Q: The target is a DNA-binding MarR family transcriptional regulator from Actinomycetes.

Target sequence: MTMRRENEAMRVFAALVRAVHAISQDGARELRTHGFTPAQYQLLVLVGADPGCRQHQLGEALGVTKSNVSMLITKLEAAGLLARVPEGAAYALHLTPEGAATVARLRPEHSRFIARRFADLDDDELACLKRLVDKLSDD

Starting minibinder sequence: DDEQEEISRKLDELLREMERAFDENPDLSEEVREDFQRRLAELLEKYAPRFTSFGVQLIEDDDALREWWDQVRRRR

A model of the two together, with the target as the first chain:
């Protein structure tokens, strides 16, 4: 690979990083208009998908510390969206009915908001982009 | 949160710096390119938890989300 081609590869990689970063920031701003941080929303979605999960399982999925997860759980419980349910010597996490309704309302809306970042691509361009990106992935 | 916002700002700044540099001179020296690579890699390591969280935002199917989450949890 020539020096020029190596520079172009790095340039393309930076563009991919920039695109993902911009979309993520846009999504975070949209969630804030609904009164949620990304971490709060993501915790609710994960608990909804795996009812009865434990606090320790959430830390790696959310990319946050154990103490931050505990604080998020406490805030969402105080907001009436999440509940700790005793299960043996520990607590299992469940959405309250209000929490489940919140996730059910927001999740498709937020997903459509994120998808609108791709609206400038026609179907052929979107398929081509996926095909090109797949060549870079190890699966 | 303040730490993640700082990482995001640093990432924005670096990406813009890189874009300007490559636009101005597509034949940047290997030394300059390697410096960008090191700086970007360091920031991306700190940014990686946000990529994990972003996956949660994109998946609407609960079974697909549980499968994704199982894969992510194994990493630590």
């Amino acid at each position: 690979m020539t020096m020029r081609r190596e520079n172009e590869a790095m340039r393309v990689f930076a563009a991919l990083v920039r695109a993902v970063h911009a979309i993520s920031q846009d999504g975070a701003r949209e969630l804030r208009t609904h009164g949620f941080t990304p971490a709060q929303y993501q915790l609710l979605v994960l608990v909804g998908a795996d009812p009865g999960c434990r606090q320790h399982q959430l830390g790696e999925a959310l990319g946050v510390t154990k103490s931050n997860v505990s604080m998020l759980i406490t805030k969402l419980e105080a907001a009436g969206l999440l509940a700790r349910v005793p299960e043996g010597a520990a607590y299992a996490l469940h959405l309250t009915p209000e929490g489940a309704a919140t996730v059910a309302r927001l999740r498709p809306e937020h997903s459509r908001f994120i998808a609108r970042r791709f609206a400038d691509l026609d179907d052929d361009e979107l398929a081509c982009l996926k095909r090109l990106v797949d060549k870079l992935s190890d699966d | 949160d303040d730490e993640q916002e700082e990482i995001s700002r640093k990432l924005d700044e670096l990406l813009r710096e890189m874009e300007r540099a490559f636009d101005e001179n597509p034949d940047l020296s290997e030394e300059v390119r390697e410096d960008f690579q090191r700086r970007l890699a360091e920031l991306l390591e700190k940014y990686a938890p946000r990529f994990t969280s972003f996956g949660v935002q994109l998946i609407e199917d609960d079974d697909a989300l549980r499968e994704w989450w199982d894969q992510v949890r194994r990493r630590r």

A: All structures and effects discussed here come from computation, not from experiment.

Q: Say we engineer I7->L, S8->A and W69->L into the binder. Gain, loss, or no real change in binding?

A: Binder I7 has no steady contact, S8 grazes target H21 and Q25, and W69 lies against target L46, D50, Q57, L58 and A61. No real change is predicted, so the starting design remains the parent sequence. Leucine at 69 reaches only target L46, and the contacts don't explain why that costs so little.

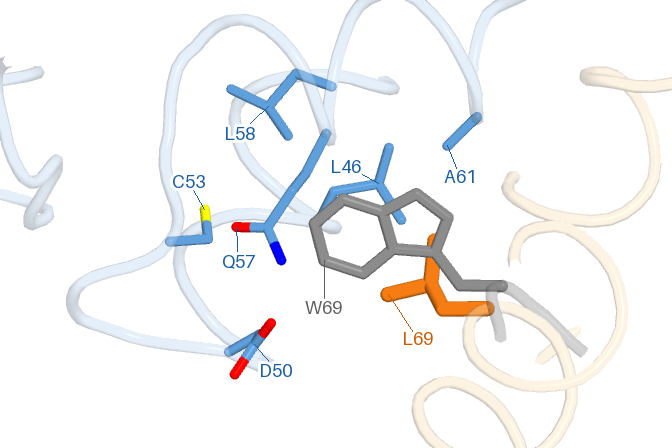
W69->L beside target L46, D50, Q57, L58 and A61, with the old side chain gray, the new one orange and target residues blue. Each close-up shows one of several predicted models, with close polar atoms joined by dashes; a bond that most other predictions lack is treated as absent in the text.

Q: L11->R, F22->M and Y47->F: good idea or bad idea for binding?

A: Binder L11 touches target V17 and H21, F22 covers target N7, M10 and R11, and Y47 hydrogen-bonds to target H21. Bad idea; predicted binding drops sharply, and no reliable pose emerges. Adding charge at a hydrophobic contact, removing a ring and losing a hydroxyl could each contribute.

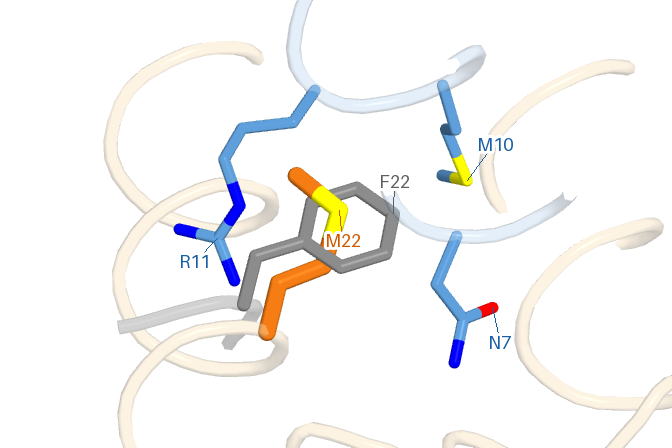
F22->M beside target N7, M10 and R11.

Q: Do S53->A, E60->P and W69->F make the binder stickier?

A: Binder S53 hydrogen-bonds to target Q42 and the L62 backbone, loop residue E60 bonds to target R107 and S111, and W69 covers the patch around target L46. Yes, it is predicted to be stickier, and this variant becomes the parent sequence. A53 keeps the backbone bond to target Q42 and rests against L62, while P60 only grazes target R107. F69 retains tryptophan's partners and adds target C53. The smaller ring may suit that largely nonpolar patch, though no mutation can be credited alone.

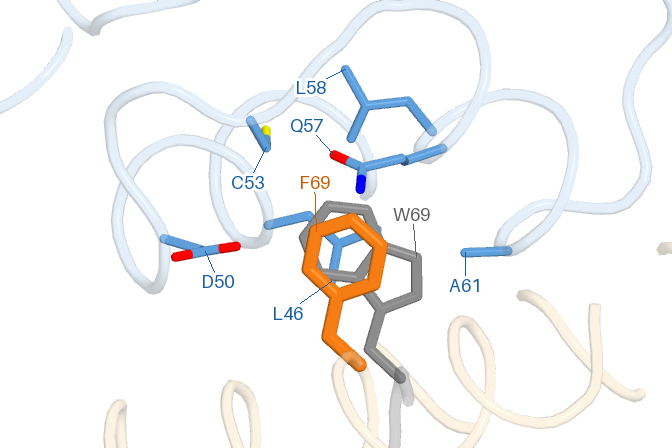
W69->F beside target L46, D50, C53, Q57, L58 and A61.

Q: Where does the variant with K10->Q, V72->A and R76->N land relative to the parent sequence?

A: Binder K10 has no steady partner, while V72 and R76, near the C-terminus, touch target A61 and E60 respectively. It lands below in predicted binding. Both contacts survive, but binder E5 loses a salt bridge to target R32. The cause is unclear.

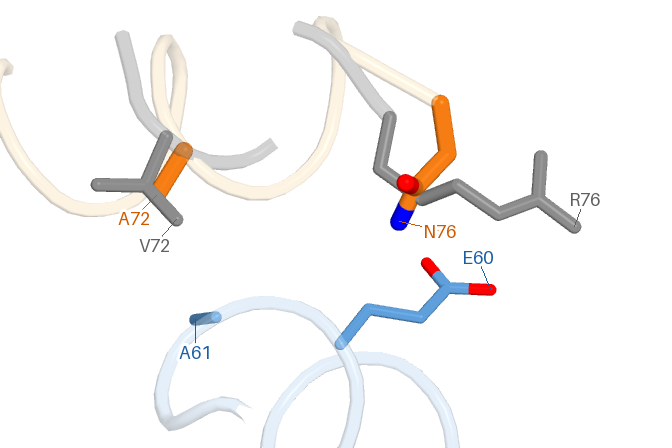
V72->A and R76->N beside target E60 and A61.

Q: How should the variant with T52->N, I59->L and D63->E rank against the parent sequence?

A: Binder T52 brushes target A61, I59 brushes target R107, and D63 makes no lasting contact. Its predicted binding ranks lower. N52 gains a backbone hydrogen bond to target Q42, and the other two add nothing. Binder S8 loses a bond to target H21, but that distant change implicates no particular mutation.

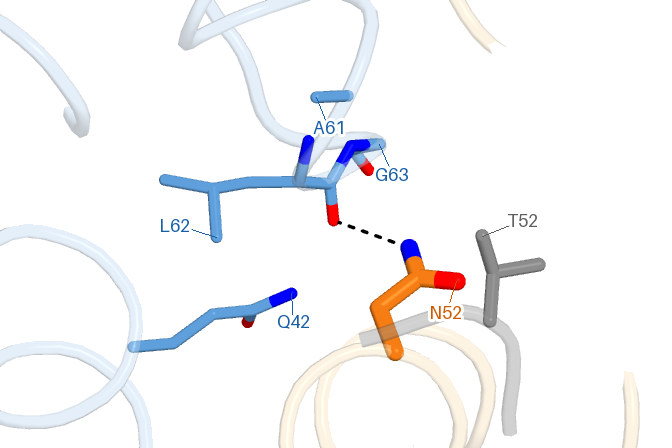
T52->N beside target Q42, A61, L62 and G63.

Q: Suppose we introduce F22->Y, F54->M and P60->Q. Gain, loss, or no real change?

A: Binder F22 sits on target N7, M10 and R11, F54 sits on target I23, S24 and I114, and P60 skims target R107. A predicted loss. Y22 keeps the same partners, and Q60 makes a backbone bond to target R107. M54 touches target V20 and S24 but leaves I23 and I114, so a flexible chain may fill this hydrophobic site less well than a ring.

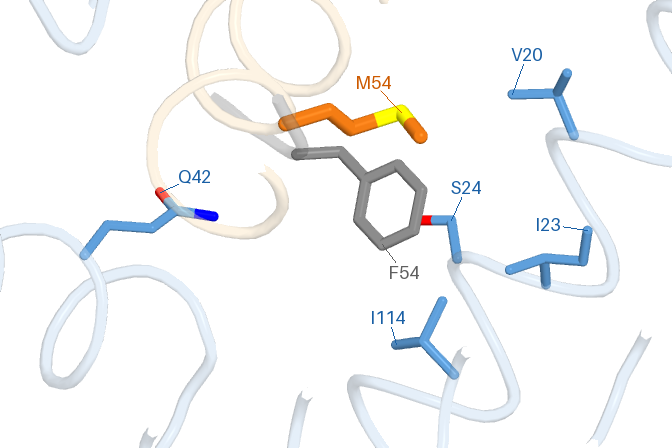
F54->M beside target V20, I23, S24, Q42 and I114.

Q: Are A48->R, L65->A and V72->A a good or bad idea for binding?

A: Binder A48 has no steady contact. In helix 3, L65 meets target V45, L46 and A49, and V72 meets target A61. Good idea: predicted affinity rises, and all three join the parent sequence. R48 finds no partner, A65 only skims the target, and A72 still meets target A61. In helix 1, binder R16, M18 and E19 gain contacts with target R18, A14 and A15 respectively. Smaller side chains may let the binder settle differently, but the local contacts don't explain the gain.

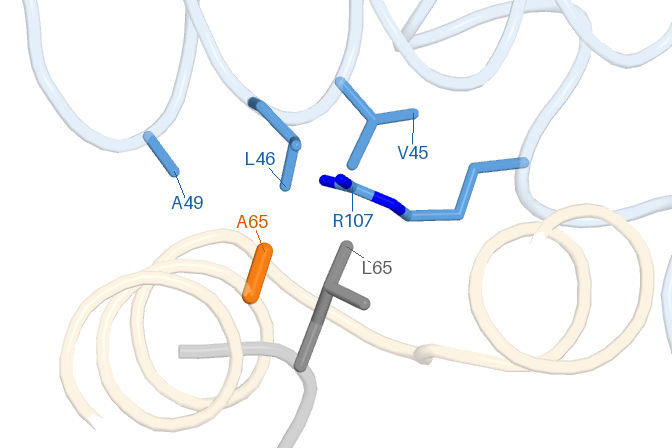
L65->A beside target V45, L46, A49 and R107.

Q: Is the binder stickier with M18->P, L28->F and D62->T?

A: Binder M18 touches target A14, the L28 backbone bonds to target N7, and D62 forms a salt bridge with target R107. No, it is modelled as far less sticky. P18 touches target M10 and A14, F28 keeps the backbone bond, and T62 trades the bridge for a hydrogen bond. Binder D23 also loses its bridge to target R11. Proline lacks the backbone NH that a helix needs, so strain in helix 1 may compound the lost charge pairs.

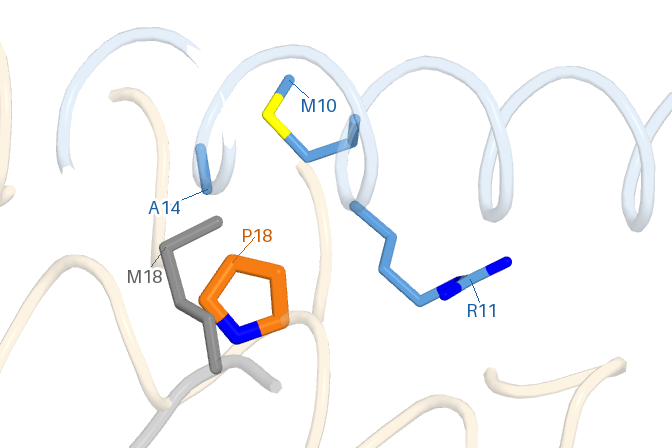
M18->P beside target M10, R11 and A14.

Q: Where does L44->Y alone land relative to the parent sequence?

A: Binder L44, in helix 2, just reaches target V17. The prediction puts this variant far below. Y44 makes no steady target contact, and binder R16, M18 and E19 lose packing. The bulkier, more polar ring probably disturbs how the binder's helices sit together.

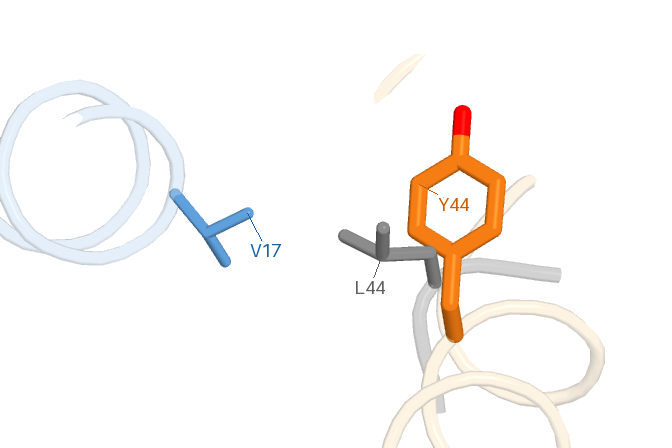
L44->Y beside target V17.

Q: How should L11->F, L58->Q and D61->E together be ranked?

A: Binder L11 rests on target H21, L58 lightly touches target H110, F113 and I114, and D61 grazes target R107. Far below the parent sequence in predicted binding. With no trustworthy pose, new contacts can't be read. Crowding at 11 or polarity at 58 are possible causes, and the change at 61 can't be excluded.

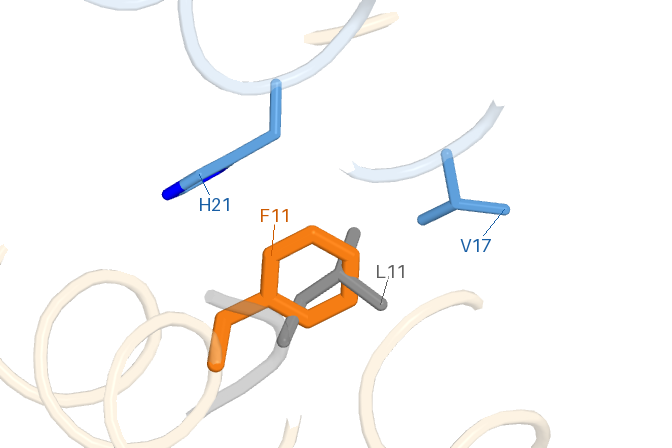
L11->F beside target V17 and H21.

Q: Say we put in D12->H, R16->D and F22->M. Gain, loss, or no real change?

A: Binder D12 forms a salt bridge with target R18, R16 lies against that same arginine despite their like charges, and F22 covers target N7, M10 and R11. A large predicted loss. D16 takes over the bridge, H12 makes only glancing contact, and M22 leaves target N7. Binder Y47 also loses its bond to target H21. Relieving the charge repulsion apparently can't make up for the other changes.

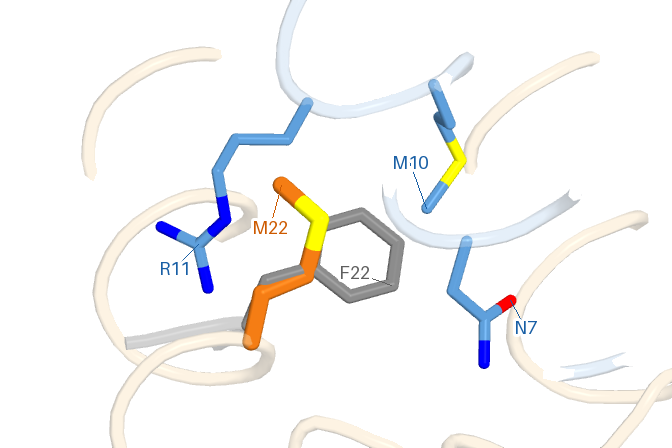
F22->M beside target N7, M10 and R11.

Q: D61->F: good idea or bad idea?

A: Binder D61, in the loop before helix 3, only brushes target R107. Bad idea; computed binding falls steeply. F61 does lie against target R107, but binder R16 and M18 lose packing. Aspartate often stabilizes the start of a helix, so replacing it may reshape the loop and shift the binder.

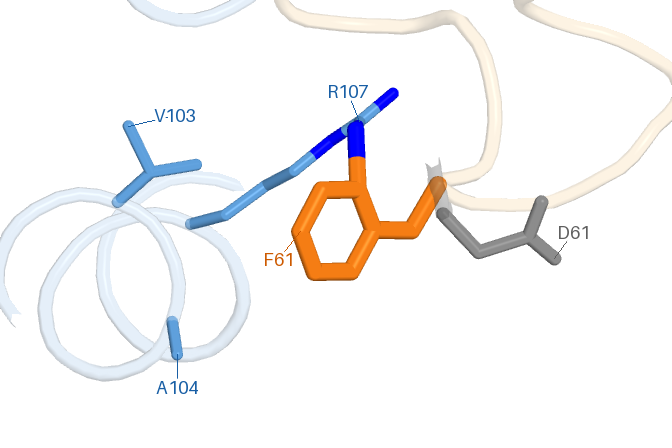
D61->F beside target V103, A104 and R107.

Q: Does I59->L by itself make the binder stickier?

A: Binder I59, in the same loop, hydrogen-bonds through its backbone to target R107. Yes, stickier by prediction, and it enters the parent sequence. L59 keeps that bond, and binder Q57 gains one to target H110. Leucine branches farther from the backbone, which may help the end of helix 2 settle. The earlier loss with this mutation presumably reflects its companions or the different parent sequence.

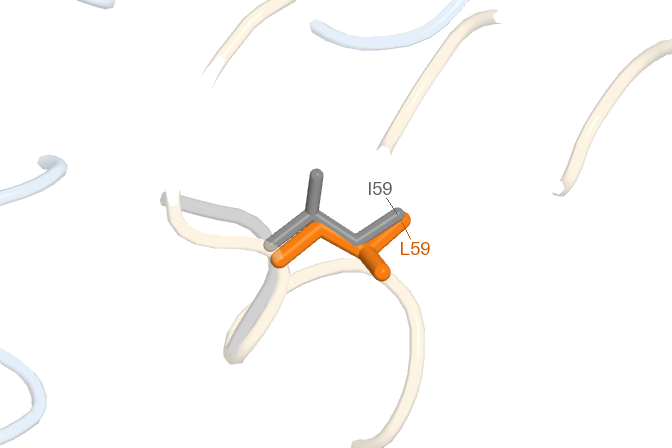
I59->L, with no target residue near enough to be drawn.

Q: Where does R76->N land on its own?

A: Binder R76 touches target E60 and hydrogen-bonds to its backbone. On par in predicted binding, so the parent sequence stays. N76 has no steady contact, suggesting that this interaction at the chain's end contributes little.

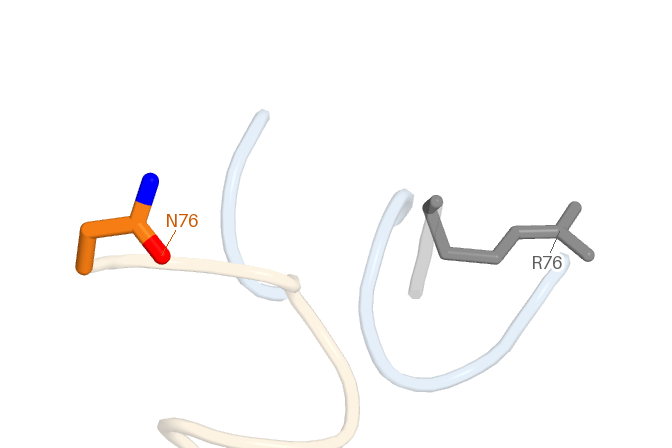
R76->N, with the old binder laid onto the new pose and no target residue near enough to be drawn.

Q: How should S8->A alone rank against the parent sequence?

A: Binder S8 now hydrogen-bonds to target H21 and Q25. The prediction is level, and serine stays. A8 bonds to target H21 through its backbone. Serine's bonds may be worth little because water can satisfy the same groups.

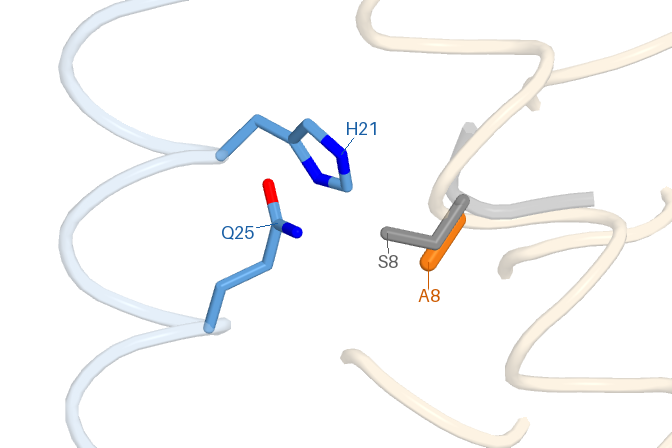
S8->A beside target H21 and Q25.

Q: Suppose we make M18->Y, Y47->Q and D62->Q. Gain, loss, or no real change?

A: Binder M18 touches target A14, Y47 lies on target H21 and bonds to it and S24, and D62 pairs with target R107. A predicted loss. Y18 shifts to target M10 and R11, Q47 keeps only the H21 bond, and Q62 turns to target G48 and A49. The missing ring at 47 and salt bridge at 62 are plausible causes, though neither is isolated.

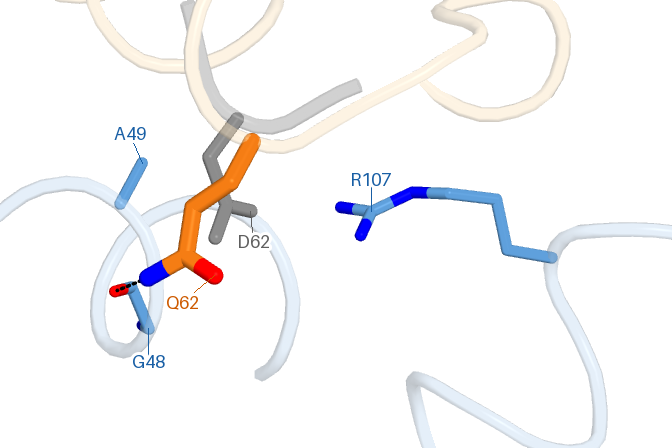
D62->Q beside target G48, A49 and R107.

Q: D1->S, D70->N and R75->N: good or bad for binding?

A: None of these binder residues steadily touches the target. Bad; predicted binding drops. The replacements find no partners either, and small shifts at binder S8 and R66 don't explain the result.

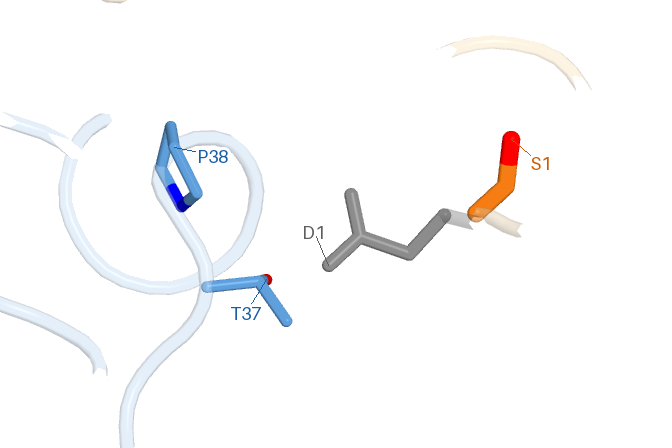
D1->S beside target T37 and P38.

Q: Do R16->A, G55->E and R75->N make it stickier?

A: Binder R16 lies against the like-charged target R18, while G55 and R75 have no steady contacts. No, it is predicted to be about equally sticky, so the parent sequence stays. A16 scarcely reaches target R18, and E55 and N75 gain no partners. Reduced repulsion may offset lost packing.

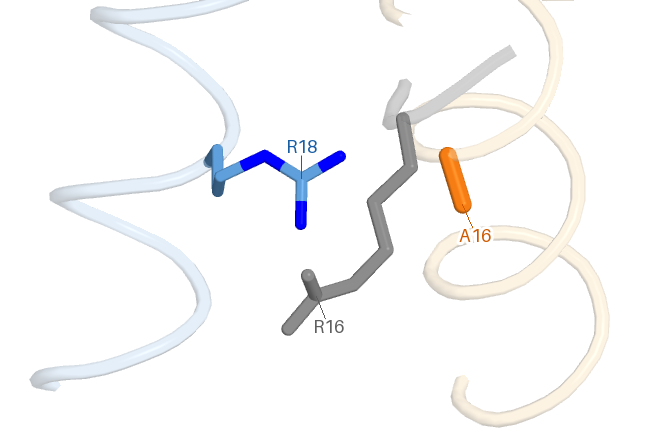
R16->A beside target R18.

Q: Which design comes out best overall?

A: The one carrying A48->R, S53->A, I59->L, E60->P, L65->A, W69->F and V72->A. Its predicted binding is far better than the starting design's, and its interface is modelled with confidence.

Its sequence: DDEQEEISRKLDELLREMERAFDENPDLSEEVREDFQRRLAELLEKYRPRFTAFGVQLLPDDDAAREWFDQARRRR

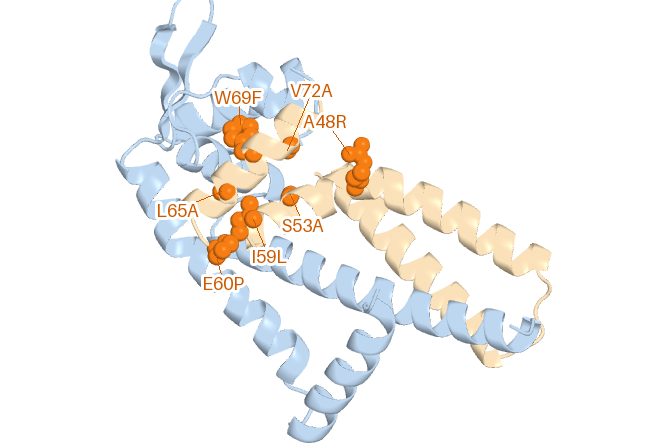
The whole final complex, with the target pale blue, the binder pale orange and side chains that differ from the start as orange spheres.

Q: What does this target want from a binder?

A: The predictions favor aromatic contacts from all three helices: binder F22 on target N7, M10 and R11, Y47 on target H21, F54 on target I23, S24 and F113, and F69 on the patch around target L46. Most of that evidence comes from combined mutations, and leucine at 69 is tolerated in the starting design.

They also favor acidic binder residues facing target arginines: E19 with R18, D23 with R11, D27 with R4, and D62 with R107. Binder Q57 supplies hydrogen bonds to target G27 and H110, apparently helped by leucine at 59. Alanine suffices at binder 53, 65 and 72, while the side-chain hydrogen bonds at 8 and 76 look dispensable.

The clearest things to avoid are tyrosine at binder 44 and phenylalanine at 61, each enough for a large predicted loss even though the original residue hardly touches the target. Proline in helix 1, arginine or phenylalanine at 11, and methionine at 22 are also suspect, since they appear only in variants predicted to bind far worse.